# Antibody variants against a basic loop and its neighboring helices in NERD

An arginine stood at the head of a strongly basic loop in the site examined here, with helices close by that offered both hydrophobic and polar side chains. The target was zinc finger CCCH domain-containing protein 19 (NERD) from Arabidopsis thaliana, and the binder was an antibody Fv.

Target sequence: SDETMEWASKELLDLVVHMRRGDRSFLPMLEVQTLLLAYIKRYNLRDPRRKSQVICDSRLQNLFGKSHVGHFEMLNLLDSHFLK

Starting design: VH: QVQLVESGGGVVQPGRSLRLSCTASGFTFNDYDMHWVRQAPGKGLEWVAAISHDGRDKYYADSVKGRFTISRDNSKNILFLQMDSLRLEDTAVYYCARDDFADAFDIWGQGTLVTFSS VL: DIQMTQSPSSVSASVGDRVTITCRASQGIYSKLAWYQQKPGKAPKLLIYDASSLQSGVPSRFSGSGSGSDFTLTISSLQPEDFATYYCQQTNIFPYTFGGGTKVEHK

Computed backbone of the complex, before any changes:
Amino acid sequence: SDETMEWASKELLDLVVHMRRGDRSFLPMLEVQTLLLAYIKRYNLRDPRRKSQVICDSRLQNLFGKSHVGHFEMLNLLDSHFLK
Amino acid sequence: QVQLVESGGGVVQPGRSLRLSCTASGFTFNDYDMHWVRQAPGKGLEWVAAISHDGRDKYYADSVKGRFTISRDNSKNILFLQMDSLRLEDTAVYYCARDDFADAFDIWGQGTLVTFSS
Amino acid sequence: DIQMTQSPSSVSASVGDRVTITCRASQGIYSKLAWYQQKPGKAPKLLIYDASSLQSGVPSRFSGSGSGSDFTLTISSLQPEDFATYYCQQTNIFPYTFGGGTKVEHK
């Protein structure tokens, strides 16, 4: 199907499209990481009680499969969302 | 009050080993990724190593990779740097630093000096 | 590795002067740039993170700007306590490299 032709998983593309106002063009891993950090800052998702942690909203929970993620943990989890 | 205190520096011979410690207080240590940064006398800052909040992920500058080991004991709030096969170019003040979610290092210790005798 | 080039290496200035320090990354780092102040015998102190965000407790005379590969720290009106060495640092990619430093000293 069309999803298997994309450069990223449905969950990652959802984040990218949201942050880039509909643009689904390929982004390299480093730019996705920066975009993800910008997303976390924009929506104030850092846990105020555990500052190394992100409290995942629905979009990030779909992406990472967890309610909380750490910084290095997020970077490790992103790799599997790059297809092709 | 939020504080980082390094210890374990001193005068050593090249080729020997030294273990630096950094004791954290005033904040939840296991919530933060931690780093070591060094500064040779009269020189600039050089990033040395990083460790994730849970100790699972470790990263090193090429200049120390294979010789230095970063570790942490979250039950005692201590960060460590094991320095093996020390070289003259490792002469520096070593700082530990708290990582504010990859934005910047917002809390630093006062540093511990490592120097050499011949 | 991303090289960070600071200029100038030193600035002679008087109290009240506007001081501008620049930092250039060897490749794009978006806004992942921090500025630190360091006085002799002391640890660095964070001033600016994310290129332009002022750290809590830092006077508003300090400001940061730039994105991509070219960044600037500005002290709008130099105070006596601002004589120090300033470092930029990129936090985009390990190793988190620092610039070579800029010493701001009495004219």

All structures and binding outcomes came from computation, and none was measured. Residues were numbered sequentially along each chain shown, without an antibody numbering scheme. Each step was made on the running best and compared with it.

## The CDR-L3 and CDR-H3 loops

Step 1 was light-chain I93F, in CDR-L3. The starting design could not be placed reliably on the target, so the isoleucine had no assignable partners. By the model, the variant was about as likely to bind as the start, which remained the running best. Its placement was also uncertain, and nothing suggested that an aromatic ring helped here.

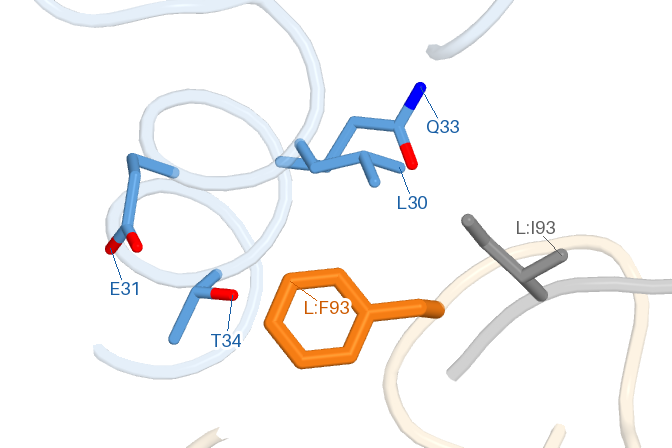
Light-chain I93F is shown with the old side chain in gray, the new one in orange, and target L30, E31, Q33 and T34 in blue. Only one of the repeated predictions is pictured each time, with dashes for its possible hydrogen bonds; the description keeps to bonds found in a majority of the models.

Step 2 made heavy-chain D103W in CDR-H3, replacing an aspartate whose contacts were likewise undefined. The result was a poorer predicted binder and was set aside. No dependable pose emerged, so the loss of charge could not be separated from the gain in bulk.

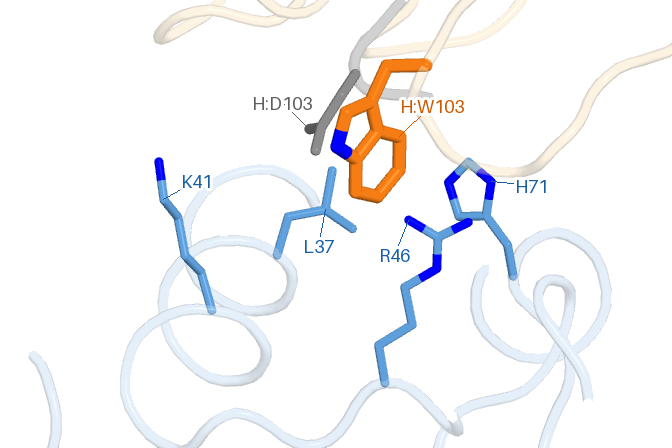
Heavy-chain D103W is shown with target L37, K41, R46 and H71.

Step 3 returned to the unplaced isoleucine with light-chain I93T. Predicted affinity was essentially unchanged, and the start was retained. The complex did take on a defined arrangement, however, with the threonine against target L30 and Q33. A short, branched side chain apparently fitted there, although a clearer pose did not in itself make a better design.

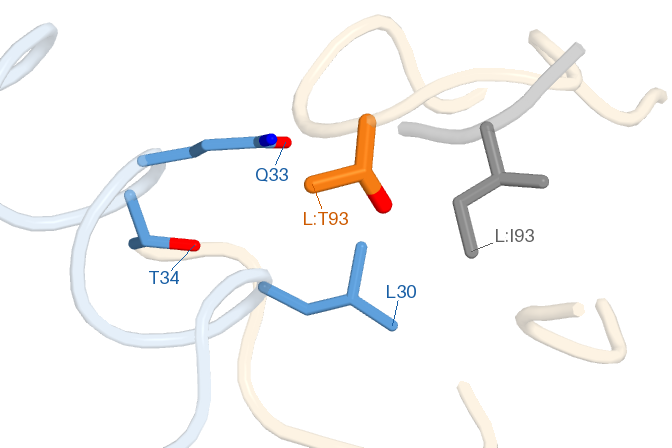
Light-chain I93T is shown with target L30, Q33 and T34.

Step 4 shortened the same isoleucine, still without known partners, through light-chain I93V. This change was expected to enhance affinity, and the variant became the running best. The valine rested against target L30 and Q33. Valine resembles threonine in shape but has a methyl in place of the hydroxyl, so it may have combined a compact fit with a better match to the target leucine.

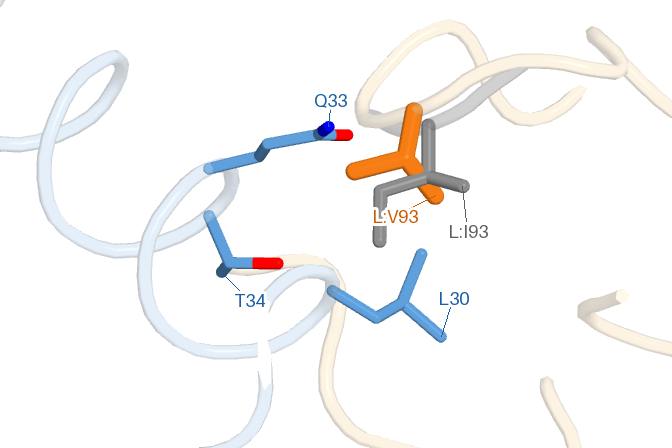
Light-chain I93V is shown with target L30, Q33 and T34, the previous binder being superimposed on the new pose.

Step 5 introduced heavy-chain D103F. In the running best, this aspartate formed a salt bridge with target R46, the arginine at the head of the basic loop. The model rated the variant less likely to bind, and it was dropped. Its pose became uncertain, plausibly because a phenyl ring offered the arginine no counter-charge.

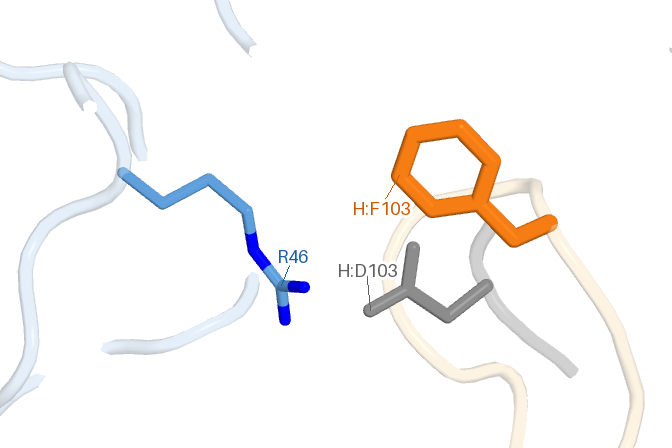
Heavy-chain D103F is shown with target R46.

Step 6, light-chain V93L, replaced the valine that lay against target L30 and Q33. The change was expected to reduce affinity, so valine stayed. The leucine variant had no reliable placement. Only valine and threonine had given defined poses at this position, which suggested limited room beside the target helix.

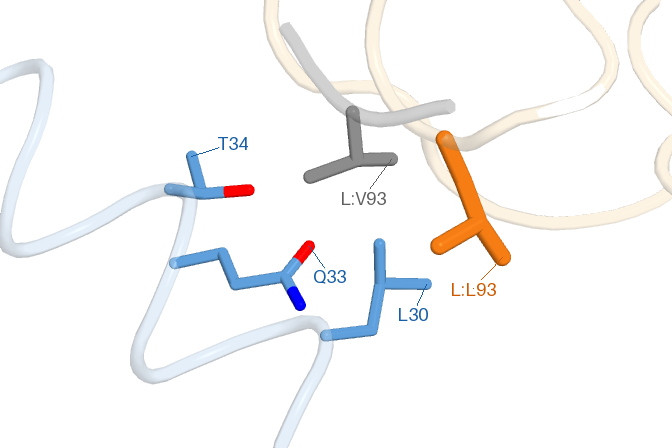
Light-chain V93L is shown with target L30, Q33 and T34.

## CDR-H3 and the basic loop

Step 7 was heavy-chain F101Y, at a phenylalanine nestled among target I40, R46, K51, S52, V54 and H71. The tyrosine variant was a poorer predicted binder and was not kept. Its contacts could not be assigned. The added hydroxyl may have been crowded, or buried without a hydrogen-bond partner.

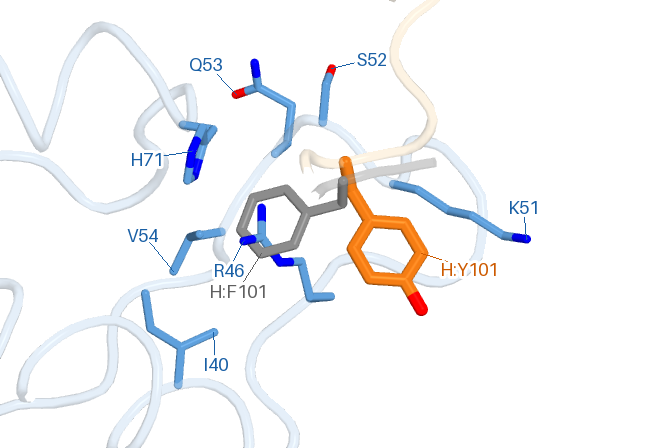
Heavy-chain F101Y is shown with target I40, R46, K51, S52, Q53, V54 and H71.

Step 8 applied heavy-chain D103N to the aspartate paired with target R46. By the model, binding became less likely, and the aspartate was retained. The pose was again unresolved. Asparagine keeps nearly the size and shape of aspartate while removing its charge, so this result, together with those for tryptophan and phenylalanine, pointed to the negative charge as the useful feature.

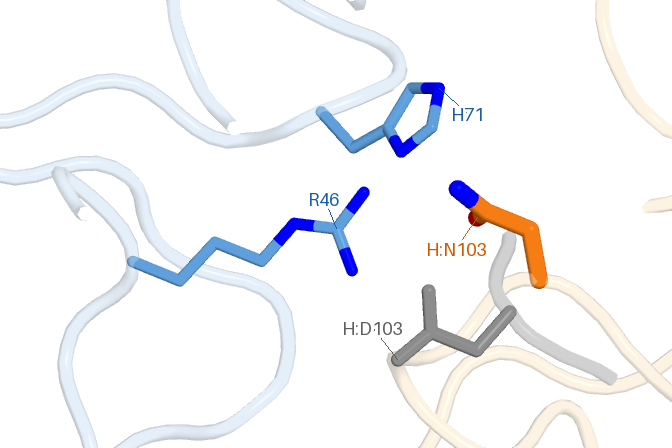
Heavy-chain D103N is shown with target R46 and H71.

Step 9, heavy-chain F101W, enlarged the ring that touched target I40, R46, K51, S52, V54 and H71. It gave a better predicted binder, which became the running best. The tryptophan lay against target R46, K51 and Q53, and its backbone hydrogen-bonded to that of K51. Elsewhere, heavy-chain D33 gained contact with target S52, while light-chain Q27 lost target L30 and light-chain V93 lost target Q33. The broader indole may have seated CDR-H3 more closely along the basic loop. Size alone was therefore an unlikely explanation for the tyrosine result.

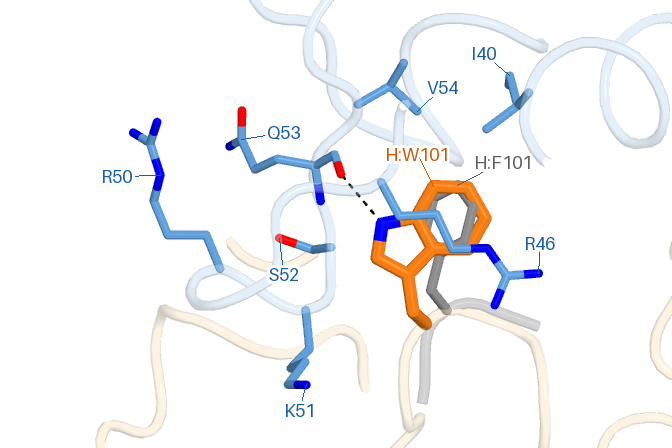
Heavy-chain F101W is shown with target I40, R46, R50, K51, S52, Q53 and V54.

## CDR-H2 and CDR-L1

Step 10 combined heavy-chain S52I/light-chain K32Y. The serine had touched target F72, and the lysine had sat near the similarly charged target R46. The pair was expected to reduce affinity greatly and was discarded. No trustworthy pose remained. Removing the lysine should have eased repulsion, so the isoleucine may have crowded target F72 or the tyrosine may have fitted poorly, but neither change was tested alone.

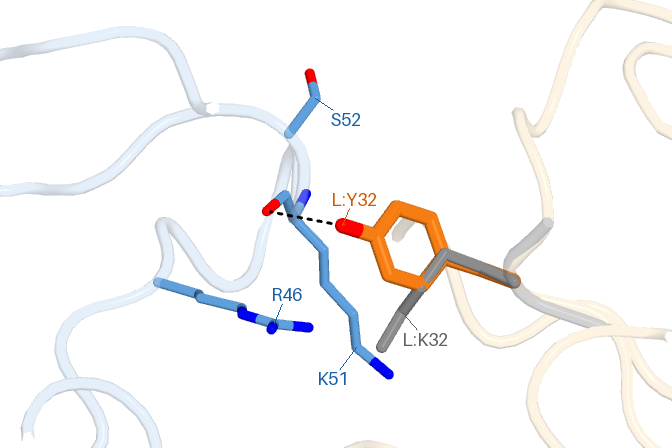
Light-chain K32Y is shown with target R46, K51 and S52, the previous binder being superimposed on the new pose.

Step 11 combined heavy-chain H53Y/light-chain K32W. The histidine had contacted target S52, and the lysine was still close to target R46. This variant was far more likely to bind, by the model, and both changes were carried forward. The tyrosine reached target R50, S52 and Q53, while the tryptophan covered target L37, K41 and R46. In addition, the backbone of heavy-chain N30 hydrogen-bonded to target R50, heavy-chain D31 formed a salt bridge with that arginine, and heavy-chain W101 reached target L37.

Aromatic faces pack well along lysine and arginine side chains, so the gain plausibly reflected broader packing together with relief of charge repulsion. The share owed to each change remained unknown.

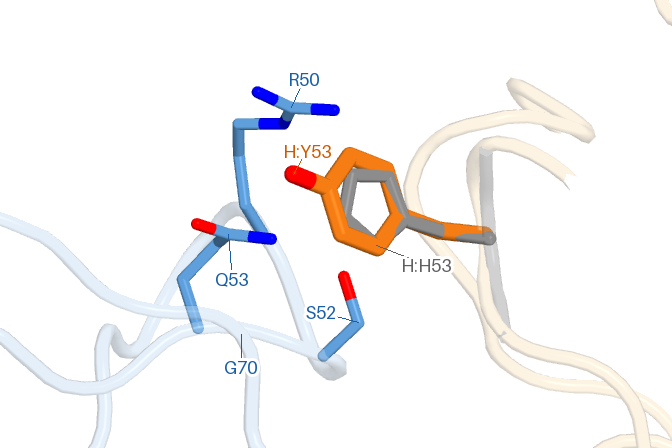
Heavy-chain H53Y is shown with target R50, S52, Q53 and G70.

## Around target H71 and F72

Step 12 made heavy-chain D33W in CDR-H1, where the aspartate lay against target S52 and F72. The outcome was a much poorer predicted binder, and the running best was unchanged. The variant could not be positioned with confidence. The indole may have been too large for the space between these target residues, although loss of the charge could also have mattered.

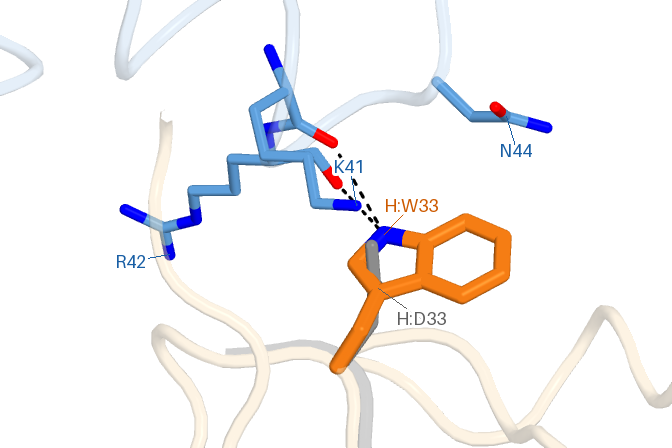
Heavy-chain D33W is shown with target K41, R42 and N44, the previous binder being superimposed on the new pose.

Step 13 was light-chain S31L/F94V. The serine had hydrogen-bonded to target K41, and the phenylalanine had contacted target F72 and L75. Expected affinity stayed about the same, and the pair was not adopted. The leucine replaced the hydrogen bond with packing against target K41, and the valine kept only target F72.

Heavy-chain D103 gained a salt bridge with target K41, light-chain Y30 also reached that lysine, and light-chain Q27 regained target L30. In exchange, heavy-chain D33, Y53 and D57 lost their respective contacts with target S52, R50 and E73. These gains and losses may have roughly cancelled.

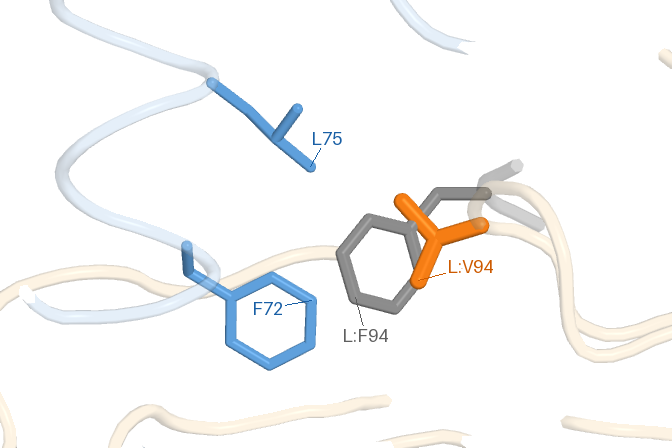
Light-chain F94V is shown with target F72 and L75.

Step 14 introduced heavy-chain W101D. In the running best, the tryptophan touched target L37, I40, R46, K51, S52, Q53, V54 and H71. Its backbone hydrogen-bonded to target R46 and to the backbone of target K51, and its side chain to the backbone of target Q53. The model judged the variant far less likely to bind, and tryptophan was kept. No defined pose survived. Although an acid might seem suited to a basic loop, aspartate probably could not replace the extensive packing of the ring.

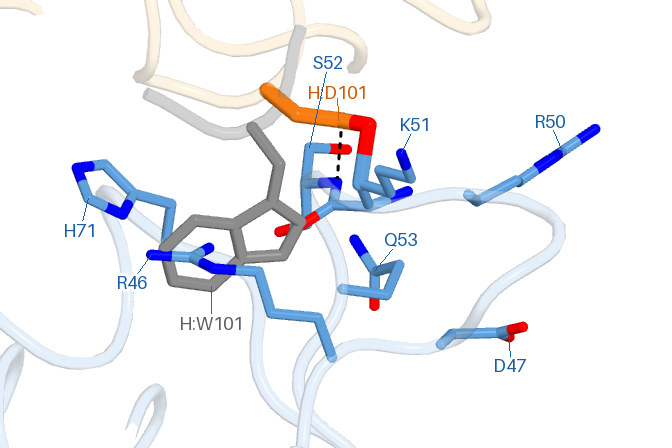
Heavy-chain W101D is shown with target R46, D47, R50, K51, S52, Q53 and H71.

## The interface as a whole

The best design of the series was that of step 11, a far better predicted binder than the start, with a confidently modelled interface. It carried heavy-chain H53Y/F101W and light-chain K32W/I93V.

Final design: VH: QVQLVESGGGVVQPGRSLRLSCTASGFTFNDYDMHWVRQAPGKGLEWVAAISYDGRDKYYADSVKGRFTISRDNSKNILFLQMDSLRLEDTAVYYCARDDWADAFDIWGQGTLVTFSS VL: DIQMTQSPSSVSASVGDRVTITCRASQGIYSWLAWYQQKPGKAPKLLIYDASSLQSGVPSRFSGSGSGSDFTLTISSLQPEDFATYYCQQTNVFPYTFGGGTKVEHK

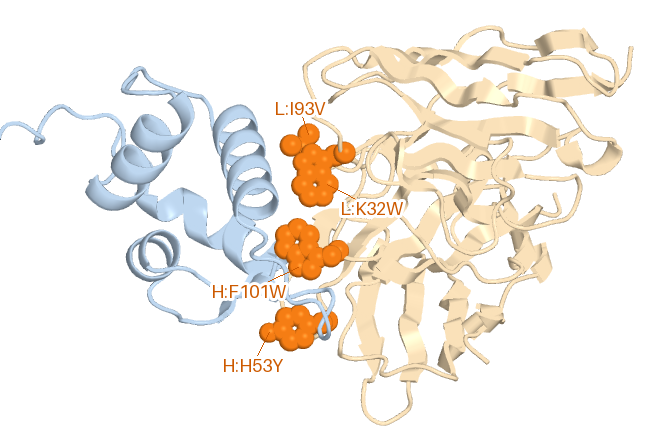
The whole final complex is shown with the target in pale blue, the binder in pale orange, and side chains that differ from the start as orange spheres.

The predictions favored a large aromatic anchor at heavy-chain 101, where tryptophan outranked phenylalanine. They also favored heavy-chain Y53 and light-chain W32 as a pair, set against target R50 and R46, respectively. Acidic side chains met the target's positive charges: heavy-chain D103, D31 and D100 paired with target R46, R50 and K51, and light-chain D50 with target K41. Of these acids only heavy-chain D103 was varied, and every replacement lowered predicted affinity.

On the helices, the predictions preferred a compact, nonpolar valine at light-chain 93 beside target L30. Target F72 was enclosed by heavy-chain D33, A50, S52, D57 and Y59 and by light-chain F94, with the latter exchangeable for valine in the company of light-chain S31L. The predictions argued against tyrosine or aspartate at heavy-chain 101, loss of charge at heavy-chain 103, tryptophan at heavy-chain 33, side chains larger than valine at light-chain 93, and the combination heavy-chain S52I/light-chain K32Y.